Interviewer: The target is an anti-sigma factor antagonist from Streptomyces, and the site is a mostly helical surface with adjoining loops. The binder is a nanobody.

The target sequence is: MGAMMRHPTYDIRERTVNDNTVIELSGELDLMASTELVACLDAVCEAVPSRLVLDLRRVTFLDCSGLALLCRIRNRLAGGRGQLLLVLDDTRHRRLLRLTGLSDTFDIVTDVATALTRTSPPGRSDTSADGGI

The starting nanobody is: QVQLQESGGGLVQPGGSLRLSCAASGRISNSLAVSWFRQAPGKEREFVAVAFLVLGATFYADSVQGRFTVSRDDAKNTVYLQMNSLKPEDTAVYYCAILINISPGGEETYWGQGTQVTVSS

Co-folded model of the target and the binder:
Amino acid sequence: MGAMMRHPTYDIRERTVNDNTVIELSGELDLMASTELVACLDAVCEAVPSRLVLDLRRVTFLDCSGLALLCRIRNRLAGGRGQLLLVLDDTRHRRLLRLTGLSDTFDIVTDVATALTRTSPPGRSDTSADGGI
Amino acid sequence: QVQLQESGGGLVQPGGSLRLSCAASGRISNSLAVSWFRQAPGKEREFVAVAFLVLGATFYADSVQGRFTVSRDDAKNTVYLQMNSLKPEDTAVYYCAILINISPGGEETYWGQGTQVTVSS
Repeated sequence: MGAMMRHPTYDIRERTVNDNTVIELSGELDLMASTELVACLDAVCEAVPSRLVLDLRRVTFLDCSGLALLCRIRNRLAGGRGQLLLVLDDTRHRRLLRLTGLSDTFDIVTDVATALTRTSPPGRSDTSADGGI
Repeated sequence: QVQLQESGGGLVQPGGSLRLSCAASGRISNSLAVSWFRQAPGKEREFVAVAFLVLGATFYADSVQGRFTVSRDDAKNTVYLQMNSLKPEDTAVYYCAILINISPGGEETYWGQGTQVTVSS
């Protein structure tokens, strides 16, 4: 009987909904997980036609290694390759975004249904006004 | 625990360049993220750039993207911000900050004292 190596502390699932790629991450996104996920998520980014929804609601631990992975994904999609939306409702994870100054970097919603209906964000322009309403 | 000291600020003309340095009194190799923020008079402190320890990821505020470059030299315990194509709206006190993980959920940010950058014609 061969010995089992070790059980992963995270999981990743991919599905397609109405031409959206939805990635569900779960478990602990620490240094090990984030490093192991790089190649997989790079490949997902290359295949995304327009929108990637990253569902983080089942993530139980997120540190700066996990944030660096999220930033990598955004960078790979930012060159007009696709839109990134995060589904995130955990106050601890949102606090980490605030501490790093990244709260406005990501398009964040609290459920997948909202992410799937979200209109494309406006393009970068010199006329980005105060957004006043 | 960690003390940070910025340097390299000053007065520069629009279109000019400056390089800010941030020297740390302790090892920054334990830091999770090394960031630059800025605060103009009468405004809230705003994010400028971040360099993460892991994956070599860097990120920039939209207002500085393509003009500023953040880097870290862990061997010298120093963080840098290269600022090119400076504009009057870049005028601010620039702060470096280091995010350190004391324990899960116990992250702390250590701030430098700031260095003034003034861009005026």

How do they meet?

Designer: Every structure here, and every gain, loss or lack of change, is computed rather than measured. Numbering runs sequentially along each chain, not by an antibody scheme.

The binder's CDR2 loop lays Phe52 and Phe59 along the target helix spanning Cys64 to Asn75. Binder framework residues Phe37 and Phe47 cover the target loop around Gly101, while CDR3 reaches target Arg95 and Leu96.

Interviewer: What does the first trial, Ala57Phe in CDR2, do?

Designer: Predicted affinity increases, and the substitution is kept. Alanine touches only target Ala68, whereas phenylalanine also reaches Cys71. The ring probably buries more of this nonpolar helix face. Elsewhere, binder Val50 gains a contact with target Leu102, and binder Val54 loses one with target Ser65.

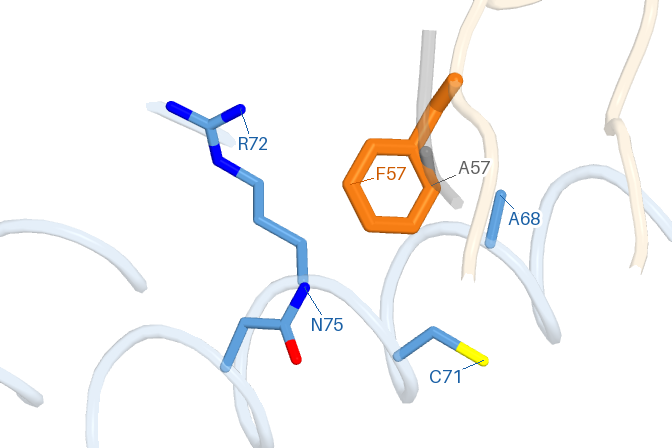
Ala57Phe, with the old side chain in gray, the new in orange, and target Ala68, Cys71, Arg72 and Asn75 in blue. Dashes in these pictures mark polar contacts in a single prediction; the text goes by what most predictions agree on, which may be fewer bonds.

Interviewer: And adding Glu107Trp in CDR3?

Designer: It is predicted to strengthen binding, so it carries forward. Glutamate forms a salt bridge with target Arg95 and touches Leu96. Tryptophan gives up the bridge and lies against target Asp63 and Leu96, suggesting that a broad ring is worth more here than the charge pair.

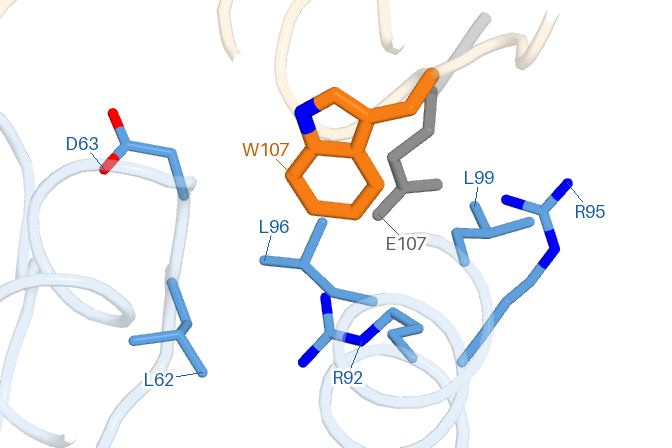
Glu107Trp beside target Asp63, Arg95, Leu96 and Leu99.

Interviewer: What about Pro104Arg/Trp107Tyr, both in CDR3?

Designer: The pair is predicted to be advantageous and gives the best design so far. Proline has no lasting target contact, but arginine forms a salt bridge with target Glu28 and rests against Phe61. Tyrosine keeps target Leu96 and exchanges Asp63 for Leu99. The new charge pair is a plausible contributor, though neither substitution can be credited alone.

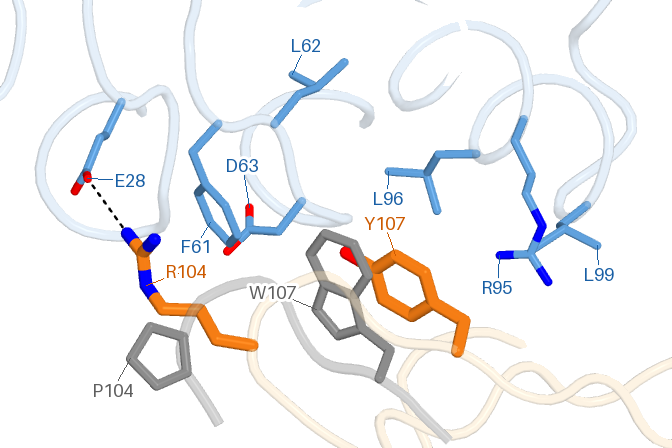
Pro104Arg/Trp107Tyr with target Glu28, Phe61, Asp63, Leu96 and Leu99.

Interviewer: How does Ile102Val, in the same loop, fare?

Designer: Predicted affinity is about the same, so isoleucine stays. Neither side chain holds a contact with the target, which may be why removing a methyl group matters little.

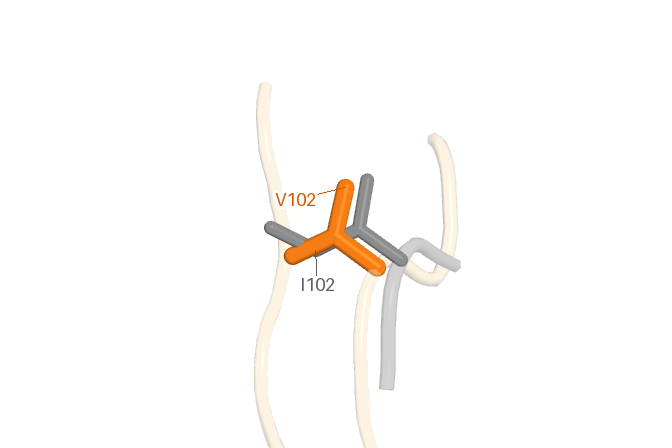
Ile102Val, with no target residue close enough to draw.

Interviewer: And Thr109Gln, further along CDR3?

Designer: It is predicted to be tolerated, without benefit, and is not kept. Threonine only grazes target Leu99, while glutamine lies against it and hydrogen bonds to its backbone. That bond may merely repay the cost of taking a flexible, polar side chain away from water.

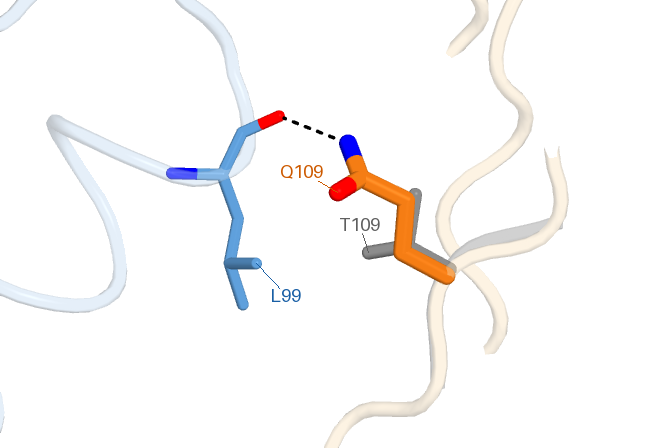
Thr109Gln beside target Leu99.

Interviewer: What happens with Phe59Trp in CDR2?

Designer: Predicted affinity decreases sharply, and phenylalanine stays. It sits among target Cys71, Arg74, Asn75, Leu102 and Thr105, and tryptophan retains all but Cys71. Although other CDR2 residues gain contacts, binder Asp62 loses its salt bridge to target Arg74, binder Ser35 its hydrogen bond to the target Thr100 backbone, and binder Val50 its contact with target Leu102. The larger ring seems to unsettle the surrounding interface.

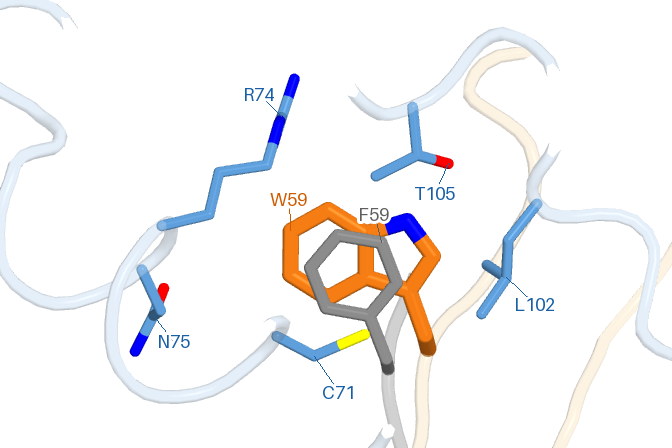
Phe59Trp among target Cys71, Arg74, Asn75, Leu102 and Thr105.

Interviewer: What about Val54Ile, also in CDR2?

Designer: It is predicted to be harmless but no improvement, so valine remains. At this stage neither residue touches the target consistently, so the extra carbon presumably has little to bury.

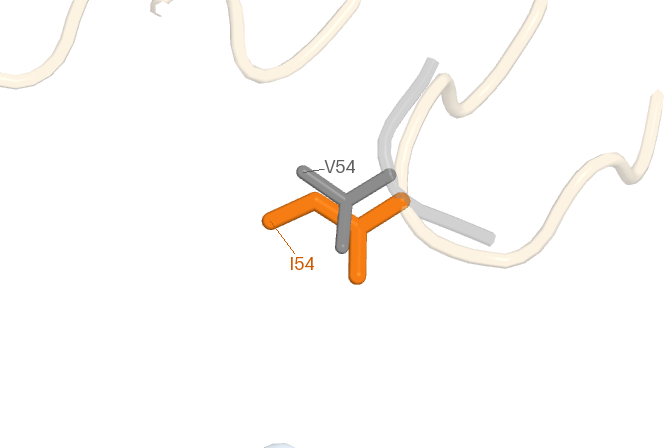
Val54Ile, with no target residue near enough to show.

Interviewer: And Leu55Asn/Tyr107Val, spanning CDR2 and CDR3?

Designer: Together they are predicted to be very damaging, and both are dropped. Binder Leu55 now rests on target Ser65, whereas asparagine only brushes Ala68. Valine keeps tyrosine's contact with target Leu99 but loses Leu96, and binder Val50 parts from target Leu102. Reduced nonpolar packing is a likely cause, but each substitution's share is unknown.

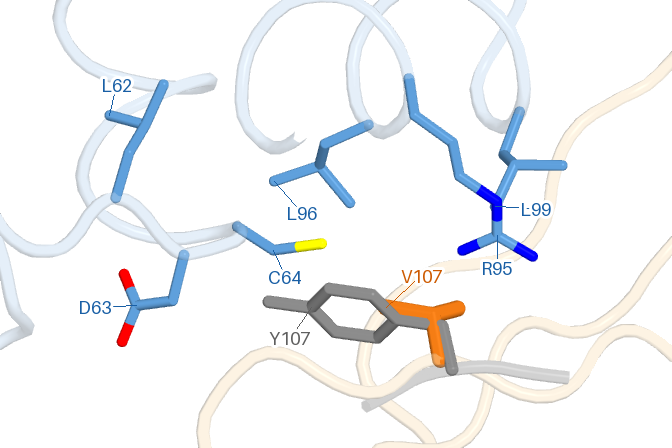
Tyr107Val near target Asp63, Arg95, Leu96 and Leu99.

Interviewer: What does Gly106Asn do in CDR3?

Designer: Predicted affinity hardly moves, and glycine is retained. Neither residue engages the target steadily, and the loop apparently has room for a side chain here.

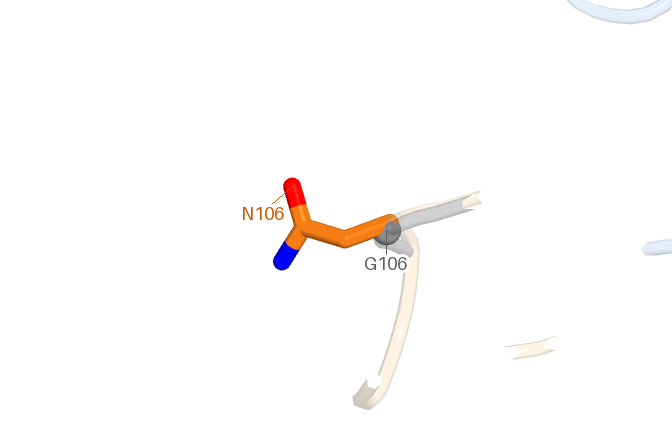
Gly106Asn, with no target residue within drawing range.

Interviewer: How about Phe59Tyr/Leu99Phe, which includes the binder's own Leu99 in CDR3?

Designer: This is predicted to weaken binding greatly, so neither is kept. Tyrosine preserves the contacts of Phe59 and adds a hydrogen bond to target Arg74. Binder Leu99 touches target Leu99, and phenylalanine there adds target Cys64 and Thr100. These extra contacts do not explain the loss, and the trial cannot separate the two substitutions.

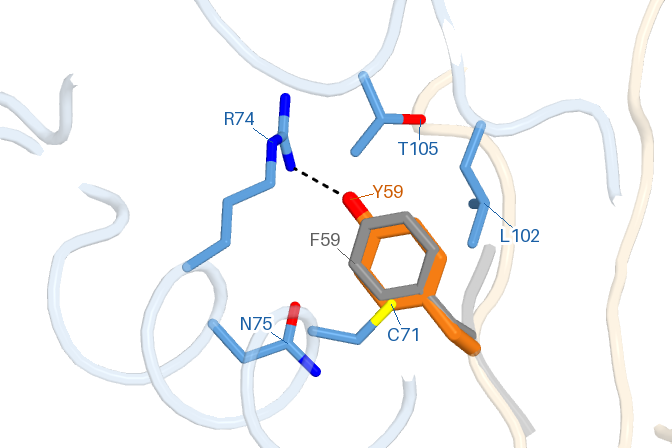
Phe59Tyr among target Cys71, Arg74, Asn75, Leu102 and Thr105.

Interviewer: And Leu99Tyr by itself?

Designer: It is predicted to be very harmful, and leucine stays. Tyrosine still touches target Leu99, hydrogen bonds to its backbone and reaches Thr100. However, binder Ser35 loses its hydrogen bond to the target Thr100 backbone. The position may need leucine's particular shape, which a long, flat ring cannot reproduce.

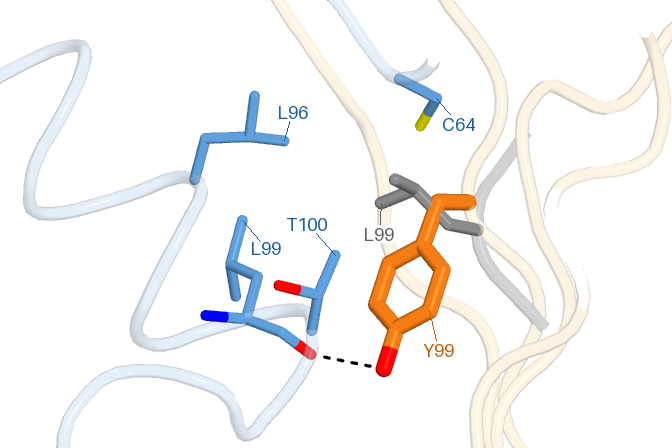
Binder Leu99Tyr with target Cys64, Leu96, Leu99 and Thr100.

Interviewer: What comes of Leu55Ile in CDR2?

Designer: It is predicted to be helpful and joins the best design so far. Isoleucine gives up leucine's contact with target Ser65 and only skims Ala68, so its own contacts do not account for the gain. Nearby, though, binder Val54 now meets target Leu31, and binder Phe57 reaches target Arg72. Branching closer to the backbone may help the loop seat these neighbours.

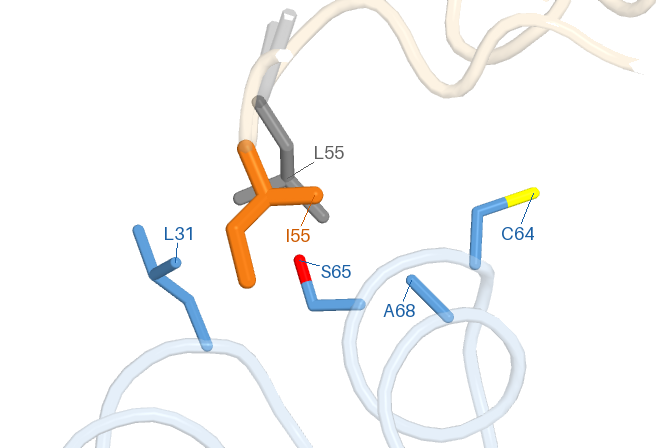
Leu55Ile near target Leu31, Cys64, Ser65 and Ala68.

Interviewer: And Tyr107Met in CDR3?

Designer: Predicted affinity decreases, so tyrosine remains. Methionine keeps target Leu96 and makes a backbone hydrogen bond to Arg95, but loses target Leu99. A ring probably covers this patch better than a slender, flexible chain.

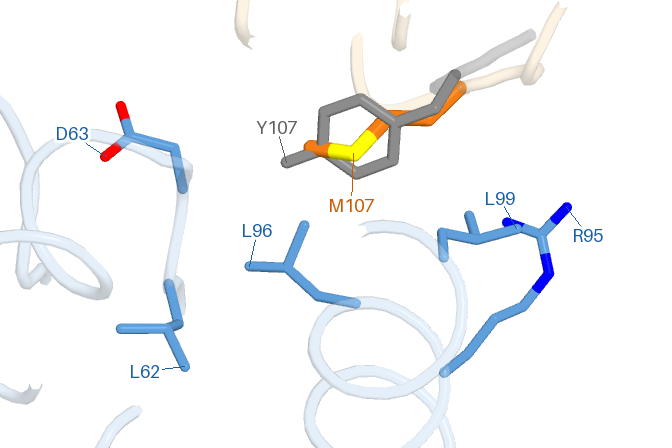
Tyr107Met beside target Arg95, Leu96 and Leu99.

Interviewer: What about Leu99Asn in that loop?

Designer: It is predicted to weaken binding severely and is discarded. Asparagine touches target Thr100 in place of target Leu99. Binder Tyr107 also leaves that leucine, while gaining a hydrogen bond to the target Leu62 backbone. Asparagine is close to leucine in size, which suggests that nonpolar character matters here as well as shape.

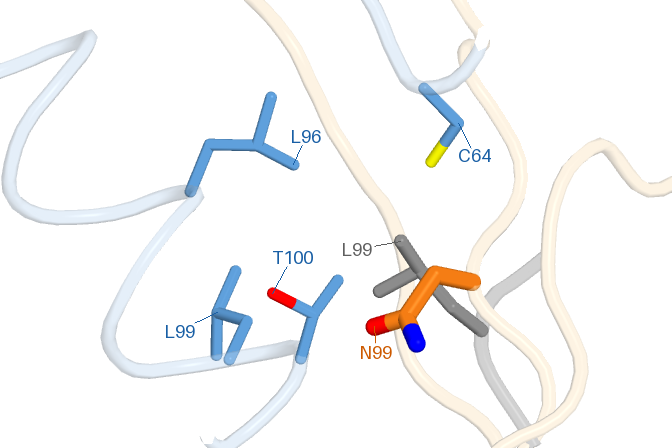
Binder Leu99Asn with target Cys64, Leu96, Leu99 and Thr100.

Interviewer: How does Phe59Ser fare in CDR2?

Designer: Predicted affinity decreases steeply, and phenylalanine is retained. Serine touches only target Cys71, giving up Arg74, Asn75, Leu102 and Thr105. A small polar group probably leaves the space between the target's helix and loop unfilled.

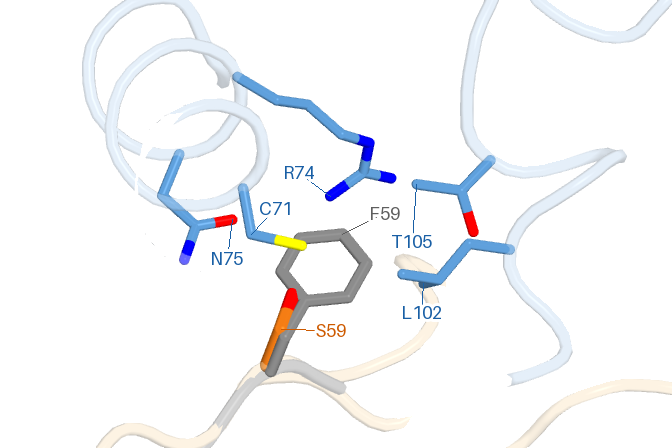
Phe59Ser among target Cys71, Arg74, Asn75, Leu102 and Thr105.

Interviewer: And Leu32Ile in CDR1?

Designer: It is predicted to be neutral, so leucine stays. Both isomers lie against target Cys64, a contact that seems indifferent to where the side chain branches.

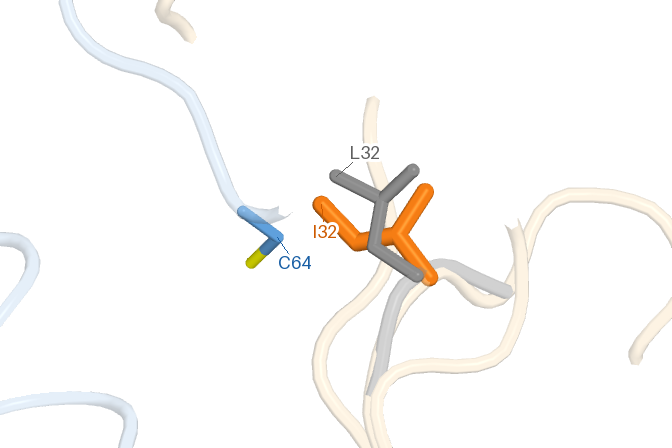
Leu32Ile beside target Cys64.

Interviewer: Which design is best overall?

Designer: The one carrying Leu55Ile/Ala57Phe/Pro104Arg/Glu107Tyr. Its predicted binding is far stronger than the starting nanobody's, and its interface is modelled with confidence.

Its sequence is: QVQLQESGGGLVQPGGSLRLSCAASGRISNSLAVSWFRQAPGKEREFVAVAFLVIGFTFYADSVQGRFTVSRDDAKNTVYLQMNSLKPEDTAVYYCAILINISRGGYETYWGQGTQVTVSS

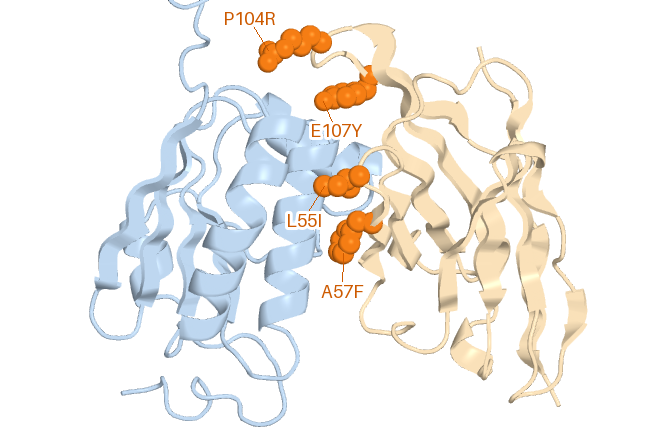
The whole final complex, with the target in pale blue, the binder in pale orange and the side chains that differ from the start as orange spheres.

Interviewer: So what does this target want from a binder?

Designer: The predictions favor a row of phenylalanines, at binder positions 52, 57 and 59, along the target helix around Ala68 and Cys71, with isoleucine preferred to leucine at binder position 55. Binder Phe37, Phe47 and Val50 cover the target's Gly101 and Leu102 loop. Polar links run from binder Ser35 to the target Thr100 backbone and from binder Asp62 to target Arg74.

In CDR3, they favor leucine at 99 and an aromatic ring at 107, facing the target's Leu96 and Leu99 patch. Binder Arg104 pairs with target Glu28, though its predicted benefit appears only together with Tyr107. The substitutions tried at binder positions 32, 54, 102, 106 and 109 make little difference.

Above all, the predictions argue against making binder Phe59 or Leu99 bulkier or more polar. A close nonpolar fit appears to matter most there, and added contacts or hydrogen bonds do not make up for disturbing it.